The target was the acyl-coenzyme A thioesterase PaaI, an enzyme that hydrolyses coenzyme A thioesters. The site comprised an exposed β-strand, a neighbouring helix and the loops around them.

Target sequence: MMQHDGFSKWLGIEIIEIKEGYSKIKMKIRAEMVNGFGIIHGGIAFSLADSAFAFACNNRNVLSVALDTSINFIKPIHIGDELTAEAKELHNGKSTGLYHISISNQNNHEVAVFKGLCYRTDKKLIEK

Starting sequence of the 82-residue minibinder: DLELRRGGRRLREERRDGRLRLTYSYSGLGRSMTMTQTDPVPEDVDVAPAIRAFRRANRMSPDAALFFMMDEINAFFARVNQ

The two are predicted to dock like this:
């Protein structure tokens, strides 16, 4: 599964809060997001975390791109779960930024942890 | 424990205290990506399915291989623990 406009809409991501170096977003796990064993495709949780990462690292109006990403799957994810991804900036440098993304379920249990290192370009994301 | 490497890609297997940790990673083209899953497993679980998936993933692009390995590792643990 690859990121694109149709896929982002299909995920059903809702923004709760975005501010400098921070994002909080959520989505619900639907029946079509699981494989034949009833297990959520790993790409769903990864894509949610990656979106939170992108929002957090690009909300300073400097185009930033991913250098390193990692995800640890901690607990099972089930149909009907409401997942919240919270991205926090651990380090803001001129050339790089480091972010920690925690994904929790509706019971506040952490189901996955994502770390992202971004590279900051010299370009603005939005001129207006 | 076991570690396979090919073309900037790595599959790592670690066993400790009844748990199996499988880690797939890619490093290349100015970026890196890592996926890890750790779950309880039977003592002598066979990781051959994960190894076969790793070999198939080597013919895919980095992003496709990552998502493929996420699904294959998740399915592996589901079968072992079901």
């Amino acid at each position: 599964m690859m990121q694109h406009d149709g896929f982002s809409k299909w995920l059903g991501i809702e923004i709760i809060e975005i501010k400098e170096g921070y994002s909080k977003i959520k989505m619900k796990i639907r029946a079509e997001m699981v494989n034949g064993f009833g297990i959520i495709h790993g790409g769903i949780a990864f894509s949610l975390a990656d979106s939170a990462f992108a929002f957090a690292c690009n909300n300073r109006n400097v185009l930033s791109v991913a250098l390193d990403t990692s995800i640890n799957f901690i607990k099972p994810i089930h149909i009907g779960d409401e997942l919240t991804a919270e991205a926090k900036e651990l380090h803001n440098g001129k050339s790089t930024g480091l972010y920690h993304i925690s994904i929790s379920n509706q019971n506040n249990h952490e189901v996955a942890v994502f770390k992202g290192l971004c590279y900051r370009t010299d370009k603005k994301l939005i001129e207006k | 424990d076991l570690e396979l490497r090919r073309g900037g890609r790595r599959l790592r297997e670690e066993r400790r205290d009844g748990r199996l940790r499988l880690t797939y990673s890619y490093s290349g083209l100015g970026r890196s990506m890592t996926m890890t899953q750790t779950d309880p497993v039977p003592e002598d679980v066979d990781v051959a399915p994960a190894i076969r998936a790793f070999r198939r993933a080597n013919r895919m692009s980095p992003d496709a291989a990552l998502f493929f390995m996420m699904d294959e590792i998740n399915a592996f643990f589901a079968r072992v623990n079901q």

All structures and effects on binding described here were a computational model's plausible estimates, and none was measured.

In the starting design, Ser32, Thr34 and Thr36 of the binder's fourth strand paired, backbone to backbone, with the target strand from Leu67 to Phe73. The binder's second helix lay against target residues including His41, Gly42, Phe46 and Phe73. Each mutant was built from, and compared with, the best design up to that point, termed the reference.

The first mutant, G30Y with T34D, ranked far lower and could not be placed reliably on the target. Binder Gly30, in a loop, had only grazed target Leu67, whereas Thr34 had paired with target Thr69 and Ile71. Aspartate favors strands poorly and may have disturbed this pairing, although the tyrosine could also have been responsible.

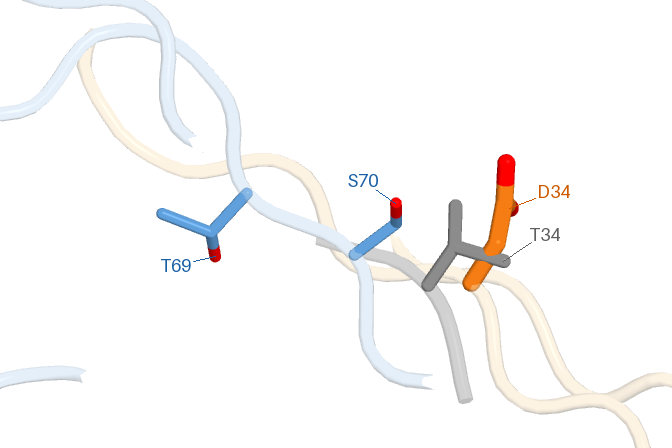
T34D is shown near target Thr69 and Ser70, with the old side chain gray, the new one orange and target residues blue. Only one of the repeated predictions is pictured each time, with dashes for its possible hydrogen bonds; the text counts only contacts that most of the models share.

N74Q was predicted to stabilize the complex and became the reference. On the binder helix, Asn74 had only brushed the target from Ile39 to Gly42. Glutamine, one methylene longer, formed a hydrogen bond to the Gly42 backbone, suggesting that the added reach helped.

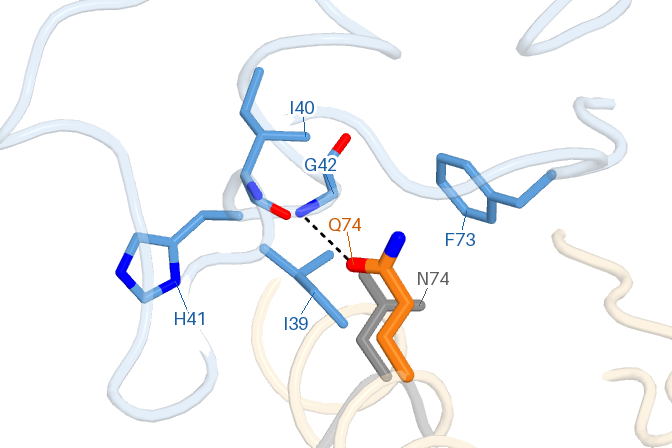
N74Q is shown with target Ile39 to Gly42 and Phe73.

With S32M and D71T, computed binding fell steeply, and no dependable arrangement emerged. Binder Ser32 had hydrogen-bonded to target Asp68, and binder Asp71 to target His41 and the Gly42 backbone. Losing either polar anchor might explain the result.

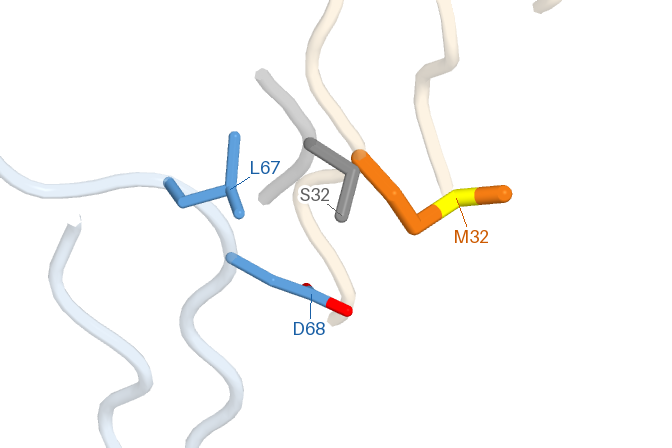
S32M is shown beside target Leu67 and Asp68.

The D71R and A75V mutant was expected to be a weaker binder. Arg71 still rested against target His41 but lost the aspartate's hydrogen bonds, consistent with a donor replacing an acceptor. Contacts gained by binder Val75 and Arg79 with target Phe37 apparently did not compensate.

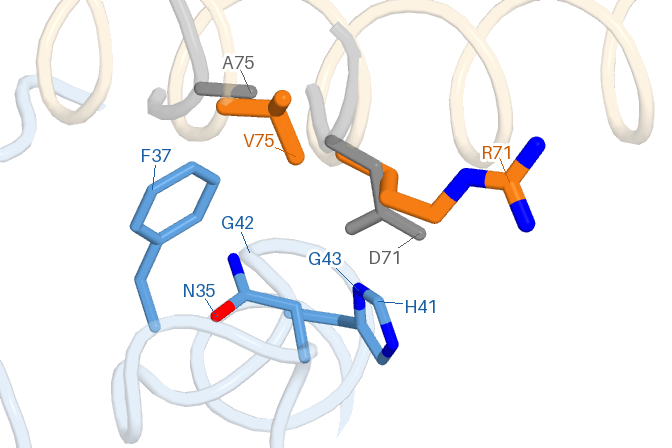
D71R and A75V are shown with target Phe37, His41 and Gly42.

Together, M35A and L66M ranked higher and were carried forward. Binder Met35 had lain against target Ile71 and Phe73, which alanine scarcely reached, and Met66 did not maintain the leucine's contact with target Phe46. The hydrogen bond from binder Gln74 also disappeared. These losses left the improvement unexplained.

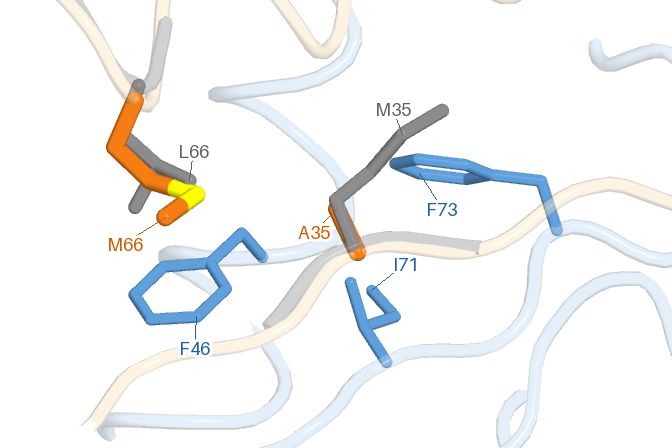
M35A and L66M are shown with target Phe46, Ile71 and Phe73.

M70T with A78K was predicted to be strongly deleterious, leaving the binder's placement uncertain. Binder Met70 had nestled against target Gly42, Phe46 and Phe73, and Ala78 against target Ile39. A short polar threonine and a charged lysine probably suited these nonpolar surfaces poorly, but their effects were not separated.

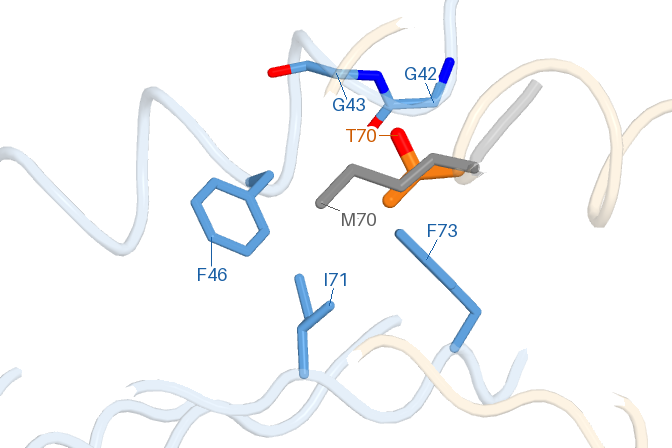
M70T is shown among target Gly42, Phe46, Ile71 and Phe73.

Computed binding went up with T34H and Q74L, and this mutant became the reference. His34 preserved the strand pairing and the contact with target Ser70 while adding a hydrogen bond to target Asp68. Leu74, like the glutamine, met target Phe73, but offered the ring a wholly nonpolar partner. Binder Met33 also gained contact with target Phe46. Either mutation, or both, could have supplied the benefit.

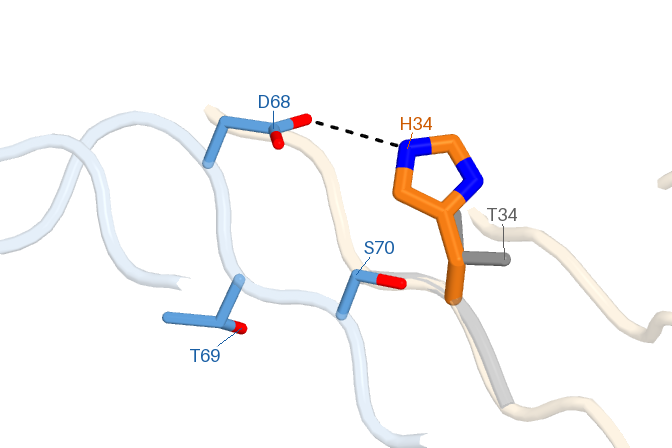
T34H is shown with target Asp68, Thr69 and Ser70.

The combination of R31E and L74K ranked far lower and yielded no trustworthy model of the complex. Binder Arg31 had been only marginally in contact with target Ala66 and Leu67, while Leu74 had leaned on target Phe73. Burying a lysine beside that ring was a plausible cost, though the charge reversal at position 31 may have contributed.

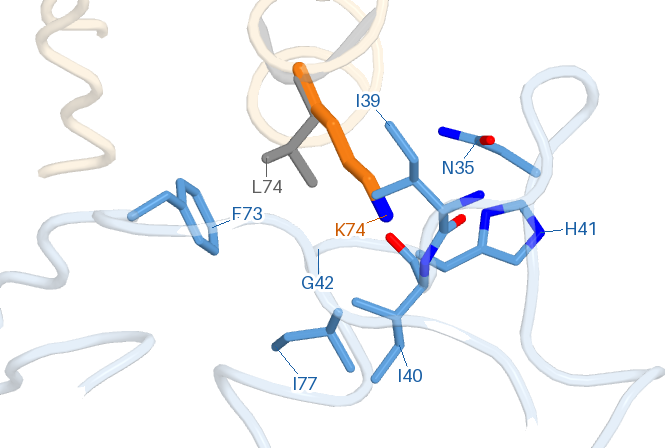
L74K, overlaid on the earlier design's pose, is shown with target Ile39 to Gly42 and Phe73.

A75D was predicted to be neutral and was not retained. Binder Ala75 had no persistent target contact in the reference, and aspartate added a hydrogen bond to target Asn35. Competition from water may have left that bond worth little.

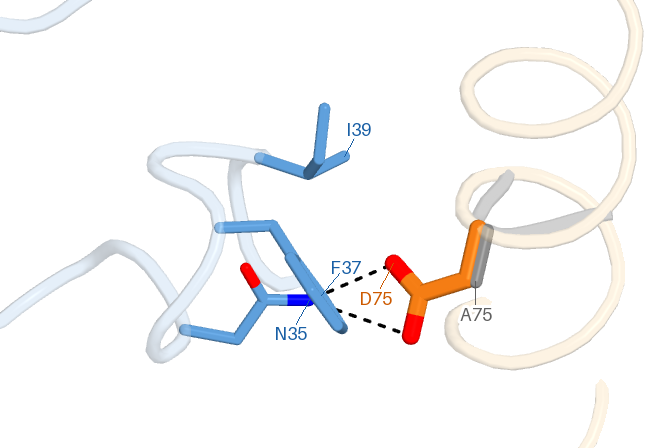
A75D is shown near target Asn35, Phe37 and Ile39.

S32L alone was predicted to destabilize the complex severely, and the binder no longer docked convincingly. Serine had combined backbone pairing to target Leu67 and Thr69 with a hydrogen bond to Asp68. Leucine, like the methionine tried earlier, is bulkier and lacks a hydroxyl, suggesting that this position needed a small polar residue.

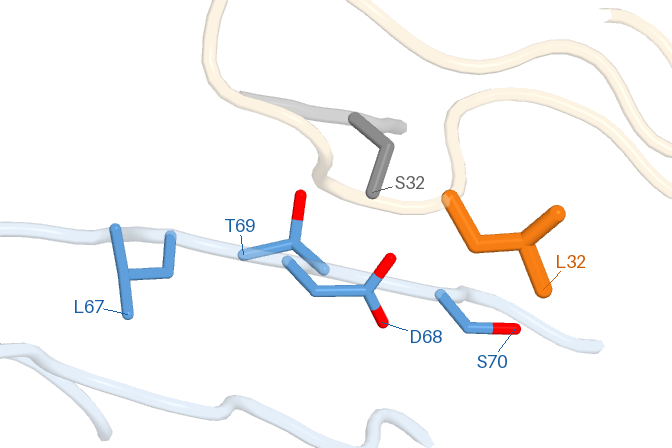
S32L, overlaid on the earlier design's pose, is shown with target Leu67 to Ser70.

L74I left computed binding essentially unchanged, so leucine stayed. Isoleucine kept the contact with target Phe73 and also reached Ile39, implying that either aliphatic shape could serve.

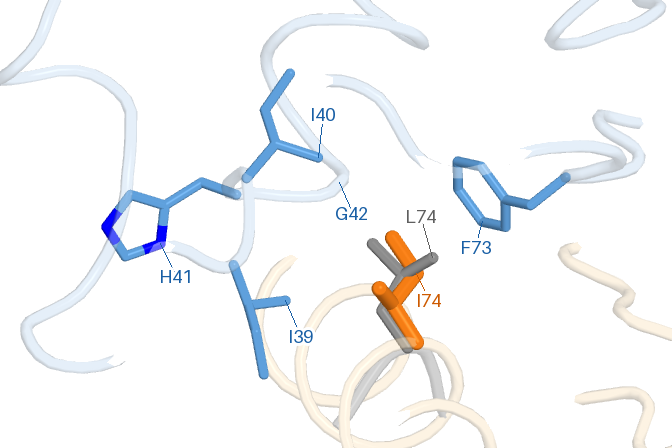
L74I is shown with target Ile39 to Gly42 and Phe73.

The mutant carrying H34T and L74P ranked lower. Restoring threonine preserved the strand pairing but removed the hydrogen bond to target Asp68. Proline still touched target Phe73 but, lacking an amide hydrogen, may have strained the binder helix. Either change could have accounted for the decline.

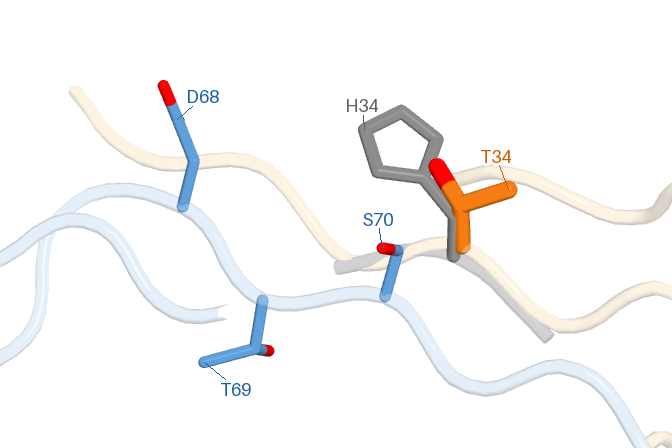
H34T is shown beside target Asp68, Thr69 and Ser70.

R31L with F67W ranked about level with the reference, which was kept. Leu31 settled against target Ala66 and Leu67. Trp67 retained the phenylalanine's contact with target Gly43 but exchanged Met2 and Phe46 for Phe7, and binder Ser32 lost its hydrogen bond to target Asp68. Gains and losses may have cancelled.

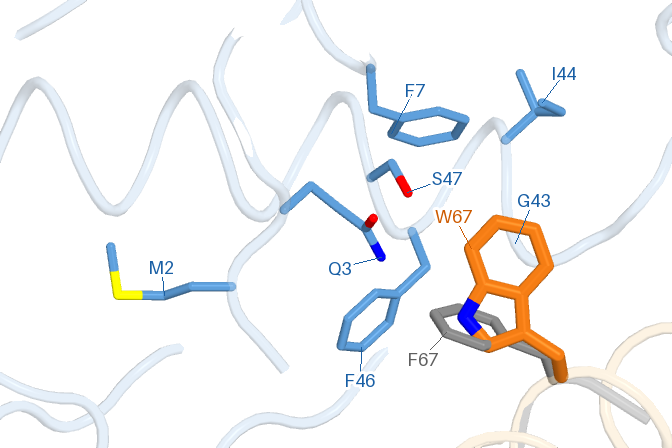
F67W is shown with target Met2, Phe7, Gly43 and Phe46.

T36F with Q37M was expected to give a much weaker binder. Met37 contacted target Phe73 as glutamine had, and Phe36 lay against target Asn72, but the backbone pairing of position 36 with target Ile71 was lost. Binder His34 also lost its bonds to target Asp68 and Thr69. The paired strands appeared to have partly separated, perhaps to accommodate the ring.

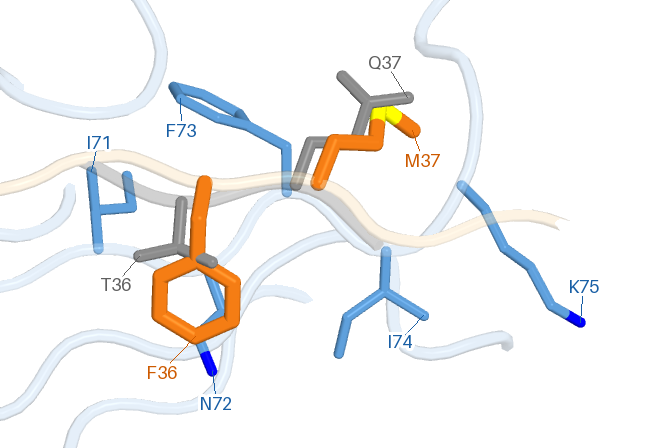
T36F and Q37M are shown along target Ile71 to Lys75.

D39N had no appreciable effect on computed binding and was not adopted. Binder Asp39 had only skimmed target Ile74, and asparagine made no lasting contact, so the charge probably mattered little here.

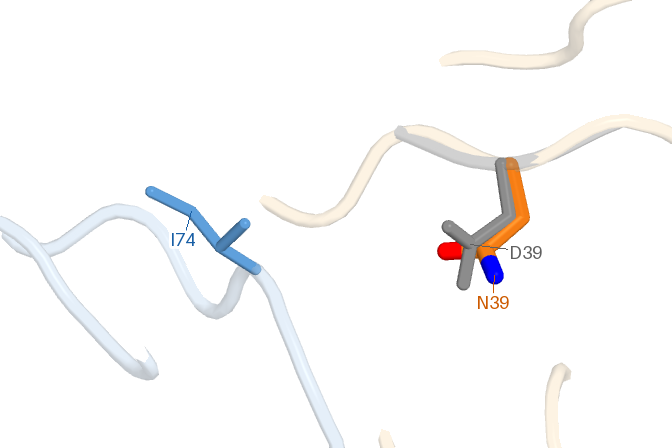
D39N is shown near target Ile74.

M33T was predicted to be neutral, leaving the reference in place. Threonine maintained the contact with target Phe46 and added a hydrogen bond to target Thr69, which possibly offset its smaller nonpolar surface.

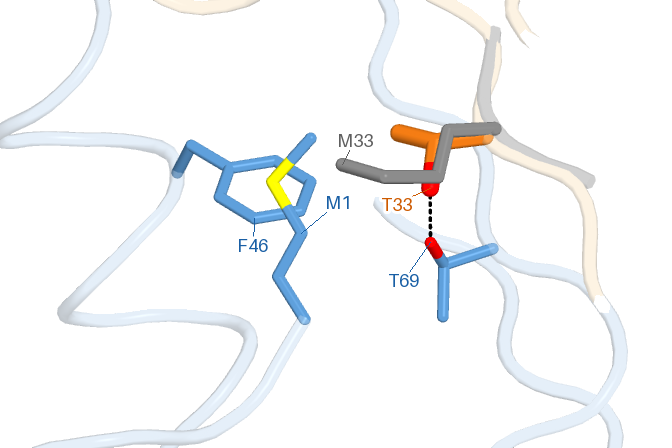
M33T is shown with target Met1, Phe46 and Thr69.

The best design therefore carried T34H, M35A, L66M and N74L, the last reached by way of glutamine. It ranked far higher than the starting design, and its interface was predicted with confidence.

Final sequence: DLELRRGGRRLREERRDGRLRLTYSYSGLGRSMHATQTDPVPEDVDVAPAIRAFRRANRMSPDAAMFFMMDEILAFFARVNQ

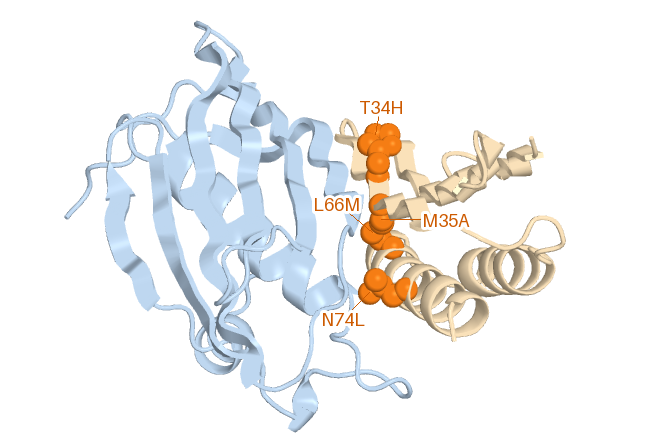
The final complex is shown with the target pale blue, the binder pale orange and the side chains that differ from the start as orange spheres.

Overall, the predictions favored a binder strand paired with target Leu67 to Phe73 through binder positions 32, 34 and 36. The preferred side chains were a small polar serine at 32 and histidine at 34, both hydrogen-bonded to target Asp68, and a strand-forming threonine at 36. On the binder helix, they favored nonpolar residues at 67, 70, 74 and 78 to cover target Phe46, Phe73 and Ile39, with leucine or isoleucine at 74, and aspartate at 71 to engage target His41 and Gly42. The substitutions tested alone at binder positions 33, 39 and 75 made little difference, even when they added a hydrogen bond.

The clearest feature to avoid was a bulky nonpolar residue at binder position 32. Paired mutations also argued, less directly, against aspartate at 34, an aromatic ring at 36, replacing Met70 with threonine, removing Asp71, lysine at 74 or 78, and proline within the helix.